# Designing a minibinder for a DUF5348 protein

The binder covers a largely loop-built surface of a bacterial DUF5348 domain-containing protein, where polar side chains and exposed backbone lie beside aromatic rings.

Target sequence: MNIREYQERMDDALGEVKRLLVQSGYYDNPTLENIDCDRDDPDDVQRWNEFTNASKLLLKAVDDLSYLHRPIAGTSRLHLNTNGRYEDDFNEYTSGSGIEFLLTDNCSTPCWVHSRIESDDDGNYYIVGYKWLDMEGLETRVRQKA

Starting binder, 84 residues: MSEEDRREVEENLAEAQEMYEYIKENPEKYTDDGLRMSIDALLREANRLRKKLEYMRKKGEEVDEEKFEELDELTRNLKELGAQ

Backbone model:
Amino acid sequence: MNIREYQERMDDALGEVKRLLVQSGYYDNPTLENIDCDRDDPDDVQRWNEFTNASKLLLKAVDDLSYLHRPIAGTSRLHLNTNGRYEDDFNEYTSGSGIEFLLTDNCSTPCWVHSRIESDDDGNYYIVGYKWLDMEGLETRVRQKA
Amino acid sequence: MSEEDRREVEENLAEAQEMYEYIKENPEKYTDDGLRMSIDALLREANRLRKKLEYMRKKGEEVDEEKFEELDELTRNLKELGAQ
Repeated sequence: MNIREYQERMDDALGEVKRLLVQSGYYDNPTLENIDCDRDDPDDVQRWNEFTNASKLLLKAVDDLSYLHRPIAGTSRLHLNTNGRYEDDFNEYTSGSGIEFLLTDNCSTPCWVHSRIESDDDGNYYIVGYKWLDMEGLETRVRQKA
Repeated sequence: MSEEDRREVEENLAEAQEMYEYIKENPEKYTDDGLRMSIDALLREANRLRKKLEYMRKKGEEVDEEKFEELDELTRNLKELGAQ
């Protein structure tokens, strides 16, 4: 099985998961309030709590992997602008902004990474998981809106 | 840098070392391309963790120097495994 065939099979599985989350109302309102539960039964309370956790993880998987289906709209490079923020041709990035960038090193094949921008205590921006990475000139890309 | 960063290096290095041992002991479970991609991913992670340790040291934070040696050994082992 190649990676594209694996993606197709994963899409089928997550499609069924997404349908359950929609039918239960969890997709639109992330709570199981619409699922009948006997609040006086400790076993049903346990199920409700554990299924809430499981539904949260499944929704994240559905949303995270749907990102990969969004077509690439363009590529660019980051530079620090006069406002003290990093921008490319498509976005000005701030704390909480999603970013997709090309990670390169001398030991491994270049790899596209999807992460998030945050700020440190000094107000300097960094990529989550890659605080050491100099963002100036970094290759980025954007995808079409879902 | 924080205690969170130190814990990340420790946990992720341990996971990478476990995966290296699994690949070394189970090479027949991988296609040639799958083996190369798995080794490539571990090399990328080892480099990321080493860079994080370098960053922590540069900021004056206390770092476990033994982790540098462990990461360098892992990188060497992965390169050796990939050369087979």

All structures and binding effects here are computed, and none is measured experimentally. Each candidate is compared with the working design, the best so far. Residues mentioned with numbers above 100 belong to the target, and the rest to the binder. Changes lie in the binder's second helix unless noted.

## Candidate 1

Problem: M1, in the opening loop, has no steady target contact, K51 rests against target W132, and K52 grazes it. Is M1->W with K51->Y and K52->W a predicted gain or loss for binding?

Solution: Seemingly a loss. No reliable complex emerges, so the cause is uncertain, though two added rings may crowd W132.

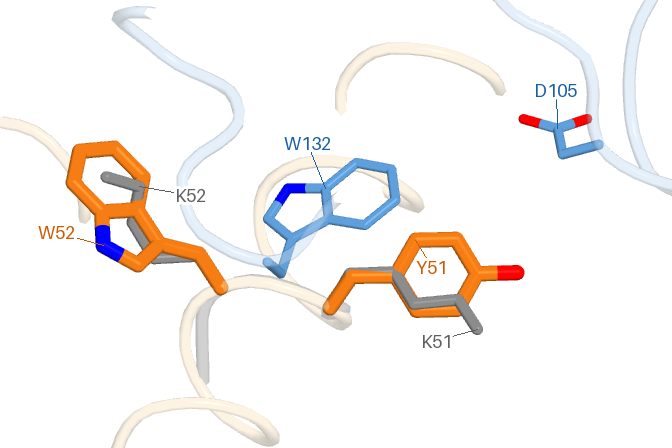
K51->Y and K52->W beside target D105 and W132, with old side chains gray, new ones orange and target residues blue. Only one of the repeated predictions is pictured each time, with dashes for its possible hydrogen bonds; the discussion ignores those that don't recur across predictions.

## Candidate 2

Problem: D40 and R44 both touch target S108 and hydrogen-bond to T109, R44 also meets L103 and C111, and K51 meets W132. True or false: with D40->Y, R44->Y and K51->W, predicted binding is less tight.

Solution: True, far less tight, with no dependable placement. Rigid rings probably cannot reproduce the hydrogen bonds to this polar loop.

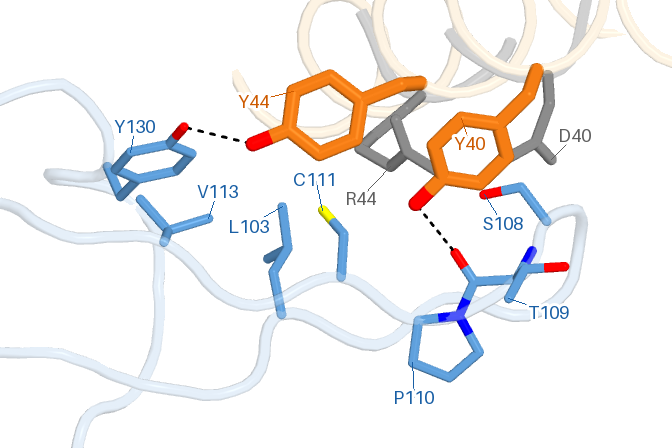
R44->Y and D40->Y near target S108, T109 and C111.

## Candidate 3

Problem: L43 brushes target C107 and S108, R44 binds the T109 backbone, and R48 binds the G129 backbone while lying against Y130. Say what L43->R, R44->Q and R48->H do to the modelled interaction.

Solution: They loosen it greatly, leaving the pose uncertain. Arginine is a long hydrogen-bond donor, and the shorter replacements may not reach the target's backbone.

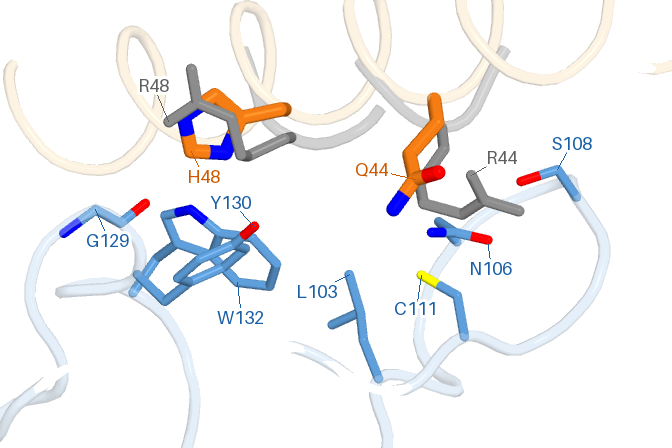
R44->Q and R48->H near target S108, G129 and Y130.

## Candidate 4

Problem: K51, K52 and Y55 all border target W132, and Y55 also contacts K131. Is predicted binding better after K51->P, K52->E and Y55->L, or not?

Solution: Not. It is worse, and no convincing complex forms. Proline may disturb the helix, while leucine lacks tyrosine's broad face.

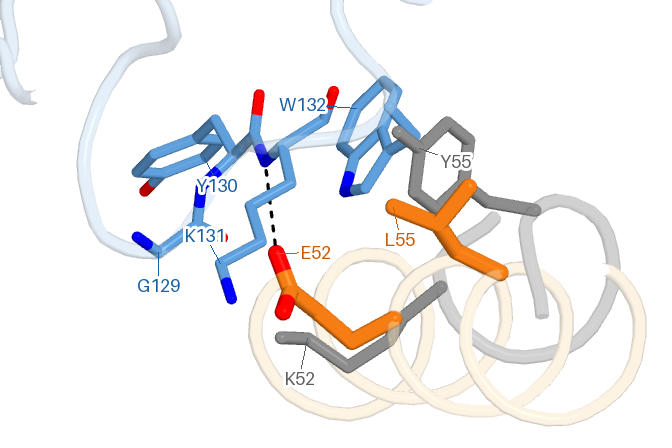
K52->E and Y55->L near target K131 and W132.

## Candidate 5

Problem: K52 only skims target W132. In your view, is K52->L a predicted gain or loss?

Solution: Seemingly a gain, and it enters the working design. Leucine also only skims W132, but D5 in the first helix now meets target K131. Leucine favors helices and removes a positive charge near K131, which may let the binder settle closer.

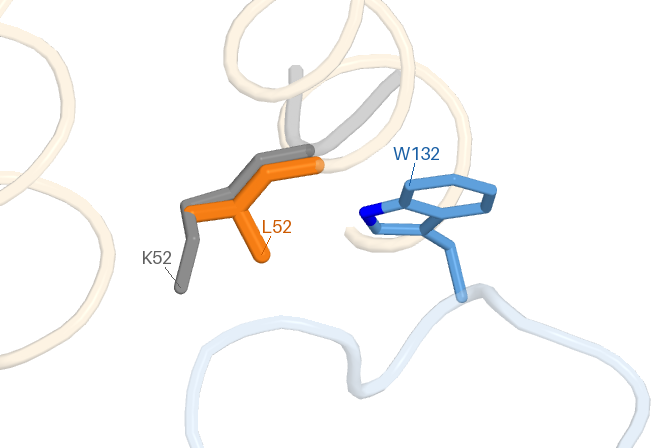
K52->L beside target W132.

## Candidate 6

Problem: A41 makes no lasting target contact. True or false: the A41->R variant is predicted to bind less tightly than the working design.

Solution: False; binding is roughly equal, and the change is set aside. Arginine finds no partner either, which probably explains the indifference.

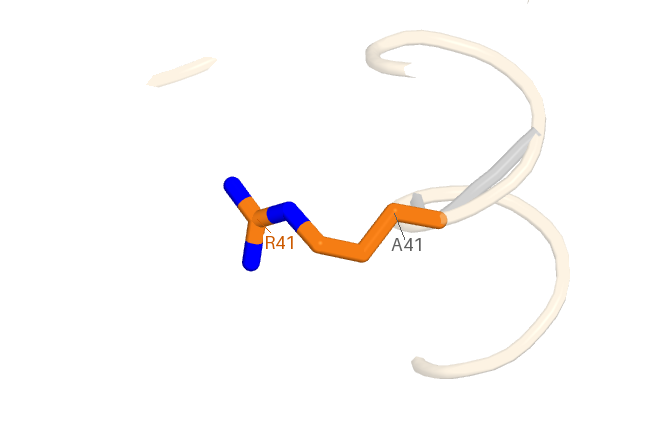
A41->R, with no target residue close enough to draw.

## Candidate 7

Problem: N47 sits against target D105 and hydrogen-bonds to it. Say what N47->F does to the modelled interaction.

Solution: Nothing notable; the interaction holds, and the working design stays. The ring covers D105, N106 and C107 but cannot hydrogen-bond. R44 gains bonds to S108 and T109 as D40 loses its hold on both. The gains and losses appear to cancel.

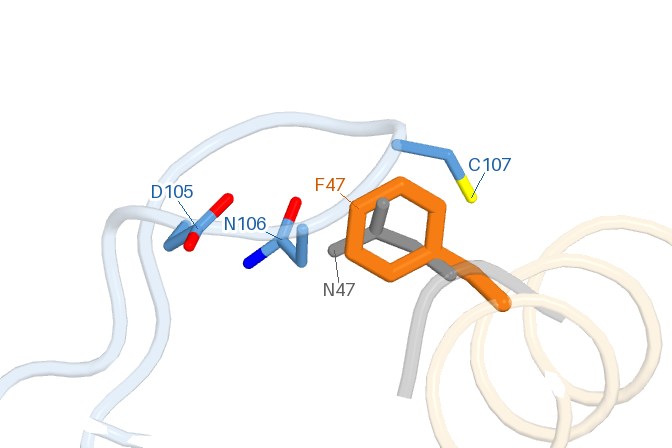
N47->F beside target D105, N106 and C107.

## Candidate 8

Problem: S2, in the first helix, and A41 lack steady target contacts, while N47 bonds to target D105. Is predicted binding better after S2->G, A41->R and N47->F, or not?

Solution: Better, yes, and all three carry forward. F47 again covers D105 through C107, and R44 gains the same bonds. D40 now trades its T109 bonds for one to S108. G2 and R41 make no steady contact. Since A41->R and N47->F are each neutral alone, S2->G or the combination may be responsible.

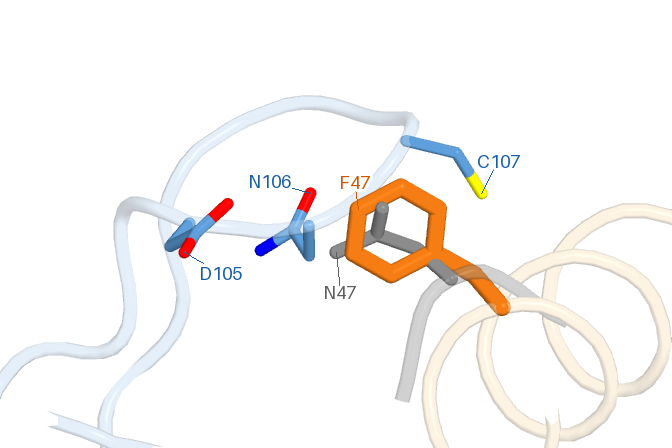
N47->F next to target D105, N106 and C107.

## Candidate 9

Problem: In the working design, first-helix D5 forms a salt bridge with target K131, R44 bonds to S108 and T109, and K51 pairs with D105 while touching W132. Is D5->K with R44->N and K51->R a predicted gain or loss?

Solution: Seemingly a large loss, without a trustworthy pose. K5 would face a like charge, and asparagine is probably too short to replace R44.

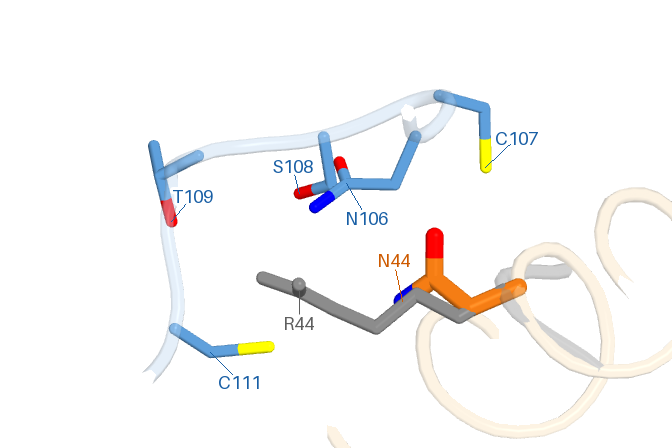
R44->N near target S108 and T109, with the variant laid onto the earlier design's pose.

## Candidate 10

Problem: K51 pairs with target D105 and leans on W132. True or false: K51->Y lowers predicted affinity.

Solution: True, sharply. Tyrosine keeps the W132 contact and bonds to the D105 backbone, but the salt bridge disappears, as do the D40 bond to S108 and one R44 bond to T109. A flexible, positive side chain seems better suited between an acid and a ring.

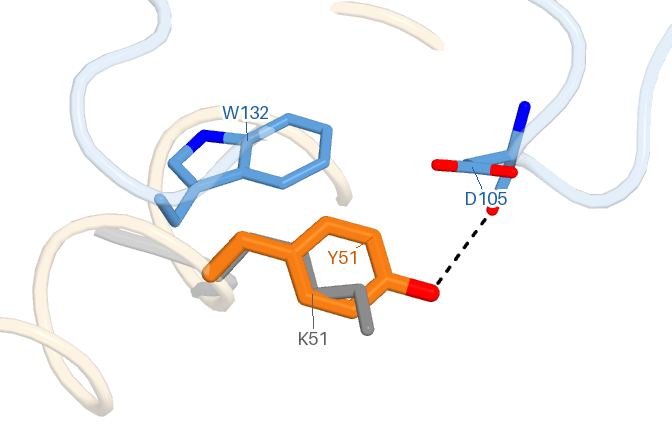
K51->Y beside target D105 and W132.

## Candidate 11

Problem: I23 in the first helix and G82 in the third have no steady target contact, while F47 covers target D105 through C107. Say what I23->V, F47->Y and G82->A do to the modelled interaction.

Solution: They tighten it, and all three join the working design. Y47 keeps the ring contacts and adds a hydrogen bond to D105, combining what asparagine and phenylalanine offer separately. That is a plausible cause, though V23 and A82, still away from the interface, could help through the fold.

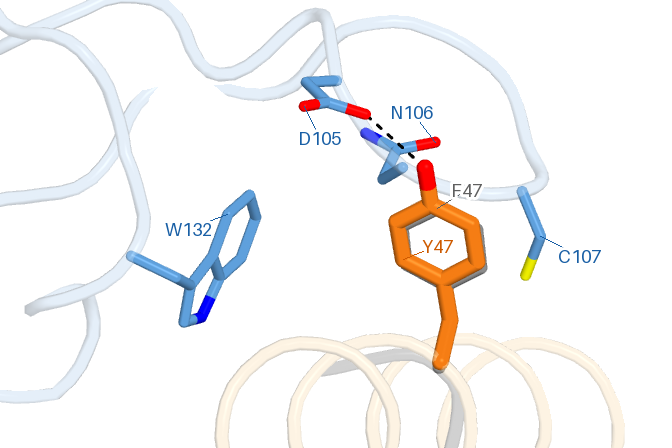
F47->Y near target D105, N106, C107 and W132.

## Candidate 12

Problem: K51 now has just one steady partner, target W132. Is predicted binding better after K51->P, or not?

Solution: Not. It is much worse. Proline still meets W132, but R44 loses S108 and one bond to T109, touching C111 instead. Proline lacks both lysine's charge and the backbone NH a helix needs, so it may shift the binding face.

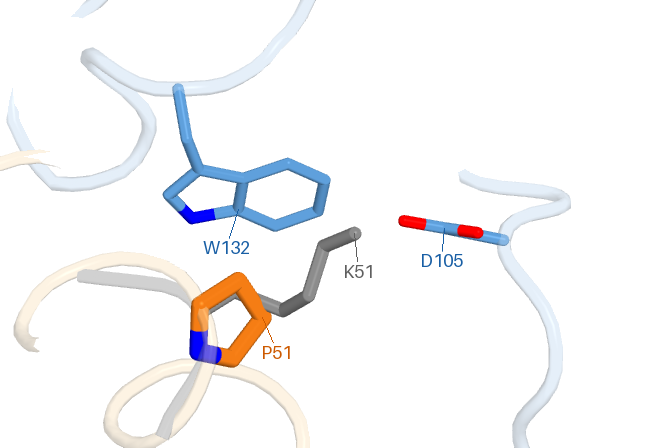
K51->P beside target D105 and W132.

## Candidate 13

Problem: First-helix E8 grazes target G129, L43 grazes C107, and K51 rests on W132. Would you call E8->D with L43->W and K51->E a predicted gain or loss?

Solution: Seemingly a heavy loss. D8 and W43 lack steady contacts, while E51 and now L52 lie against W132. Y47, D40 and R44 each lose a hydrogen bond. Repulsion between E51 and target D105 is a reasonable suspect, though it is not tested alone.

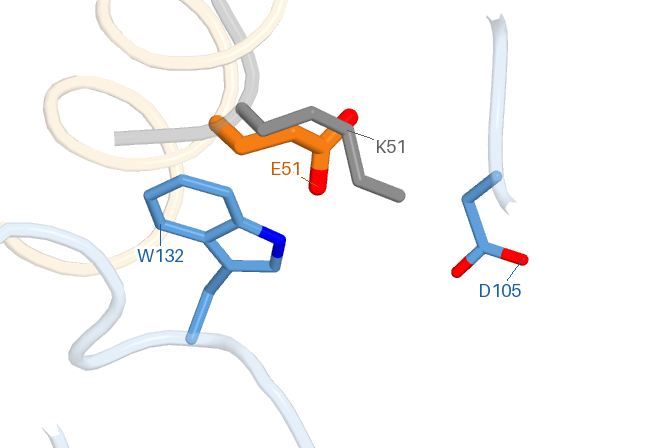
K51->E beside target D105 and W132.

## Candidate 14

Problem: E8 and L43 lightly touch target G129 and C107, respectively, and R48 bonds to the G129 backbone beside Y130. True or false: E8->D, L43->M and R48->F weaken predicted binding.

Solution: True, by a wide margin. D8 loses contact, M43 still brushes C107, and F48 nestles against L103, Y130 and W132. The G129 bond vanishes, along with the D40 bond to S108 and D5's packing against K131. Extra hydrophobic contact apparently cannot repay these losses.

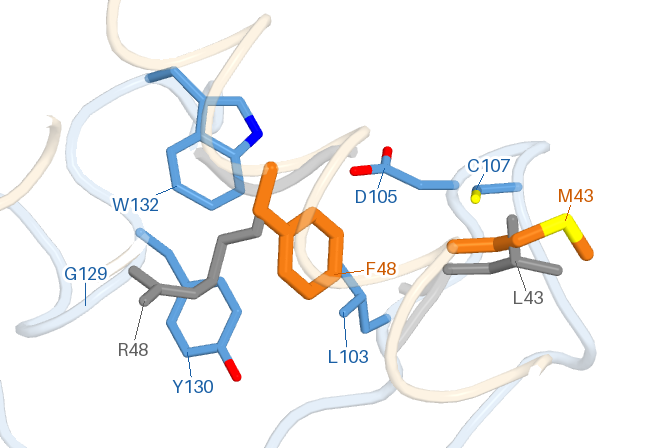
R48->F and L43->M near target C107, G129, Y130 and W132.

## Candidate 15

Problem: D40 bonds to target S108, Y47 bonds to D105 and covers N106 and C107, and L52 skims K131 and W132. Say what D40->E, Y47->H and L52->V do to the modelled interaction.

Solution: They loosen it severely. E40 merely brushes S108 and T109, H47 retains only C107, and V52 grazes only W132. R44 also loses a T109 bond. Glutamate may be too long, and histidine too short, to keep the original bonds.

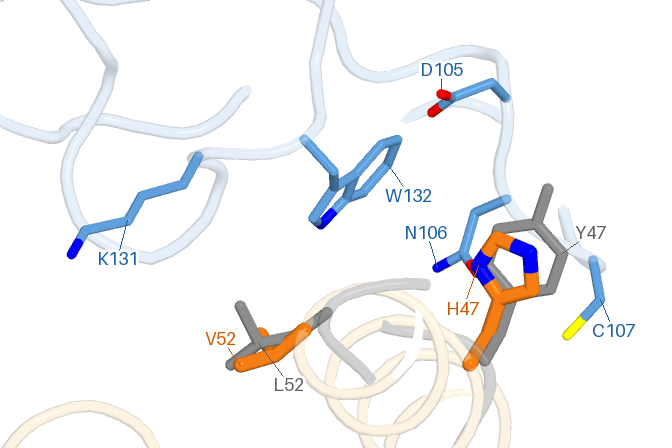
Y47->H and L52->V near target D105, C107 and W132.

## Candidate 16

Problem: Y47 spans target D105 through C107 and hydrogen-bonds to D105. Is predicted binding better after Y47->W, or not?

Solution: Not. It is worse. Tryptophan contacts L103, D105 and W132, giving up N106, C107 and the hydrogen bond. D40 and R44 both release S108, suggesting that the larger ring displaces the helix from this loop.

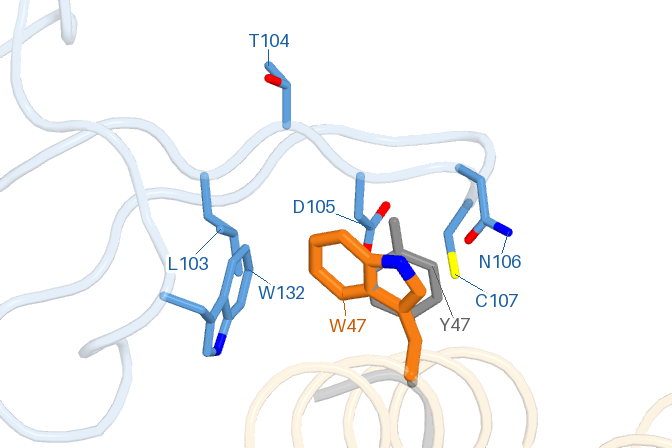
Y47->W among target L103, D105, N106, C107 and W132.

## Candidate 17

Problem: D40 bonds to target S108, K51 touches W132, and Y55 lies against K131 and W132. Is D40->Y with K51->E and Y55->L a predicted gain or loss?

Solution: Seemingly a large loss, and the binder cannot be placed reliably. Disturbing both ends of the contact surface while adding an acid near target D105 may be too much.

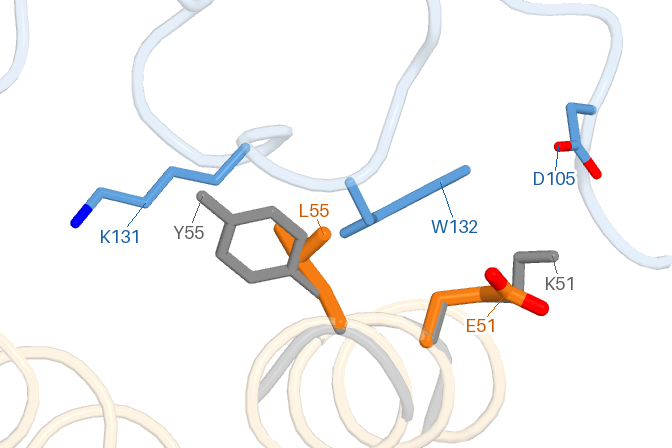
K51->E and Y55->L near target D105, K131 and W132, with the variant laid onto the earlier design's pose.

## What this target wants

Candidate 11 is the best overall, carrying S2->G, I23->V, A41->R, N47->Y, K52->L and G82->A. Its modelled interface is confident, and it is predicted to bind far better than the start.

Final binder: MGEEDRREVEENLAEAQEMYEYVKENPEKYTDDGLRMSIDRLLREAYRLRKLLEYMRKKGEEVDEEKFEELDELTRNLKELAAQ

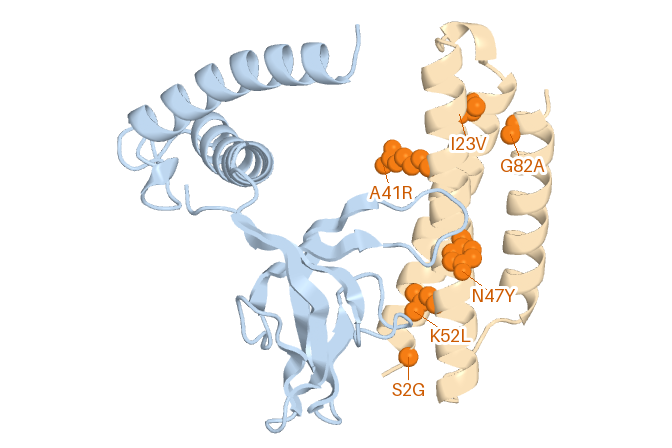
The final complex, with the target pale blue, the binder pale orange and side chains that differ from the start as orange spheres.

The predictions favor a helix that hydrogen-bonds to the target's loops. Short, acidic D40 and long R44 hold target S108, with R44 also binding T109. R48 reaches the G129 backbone beside Y130, and Y47 supplies both a ring over D105 through C107 and a bond to D105. Flexible, positive K51 and aromatic Y55 lie against W132, with leucine preferred to lysine at 52. From the first helix, acidic D5 pairs with target K131.

The clearest things to avoid are tyrosine or proline at 51 and tryptophan at 47, each predicted to weaken binding alone. Replacing D5, D40, R44, R48 or Y55, or putting an acid at 51, also looks unfavorable, though that evidence comes only from combined changes.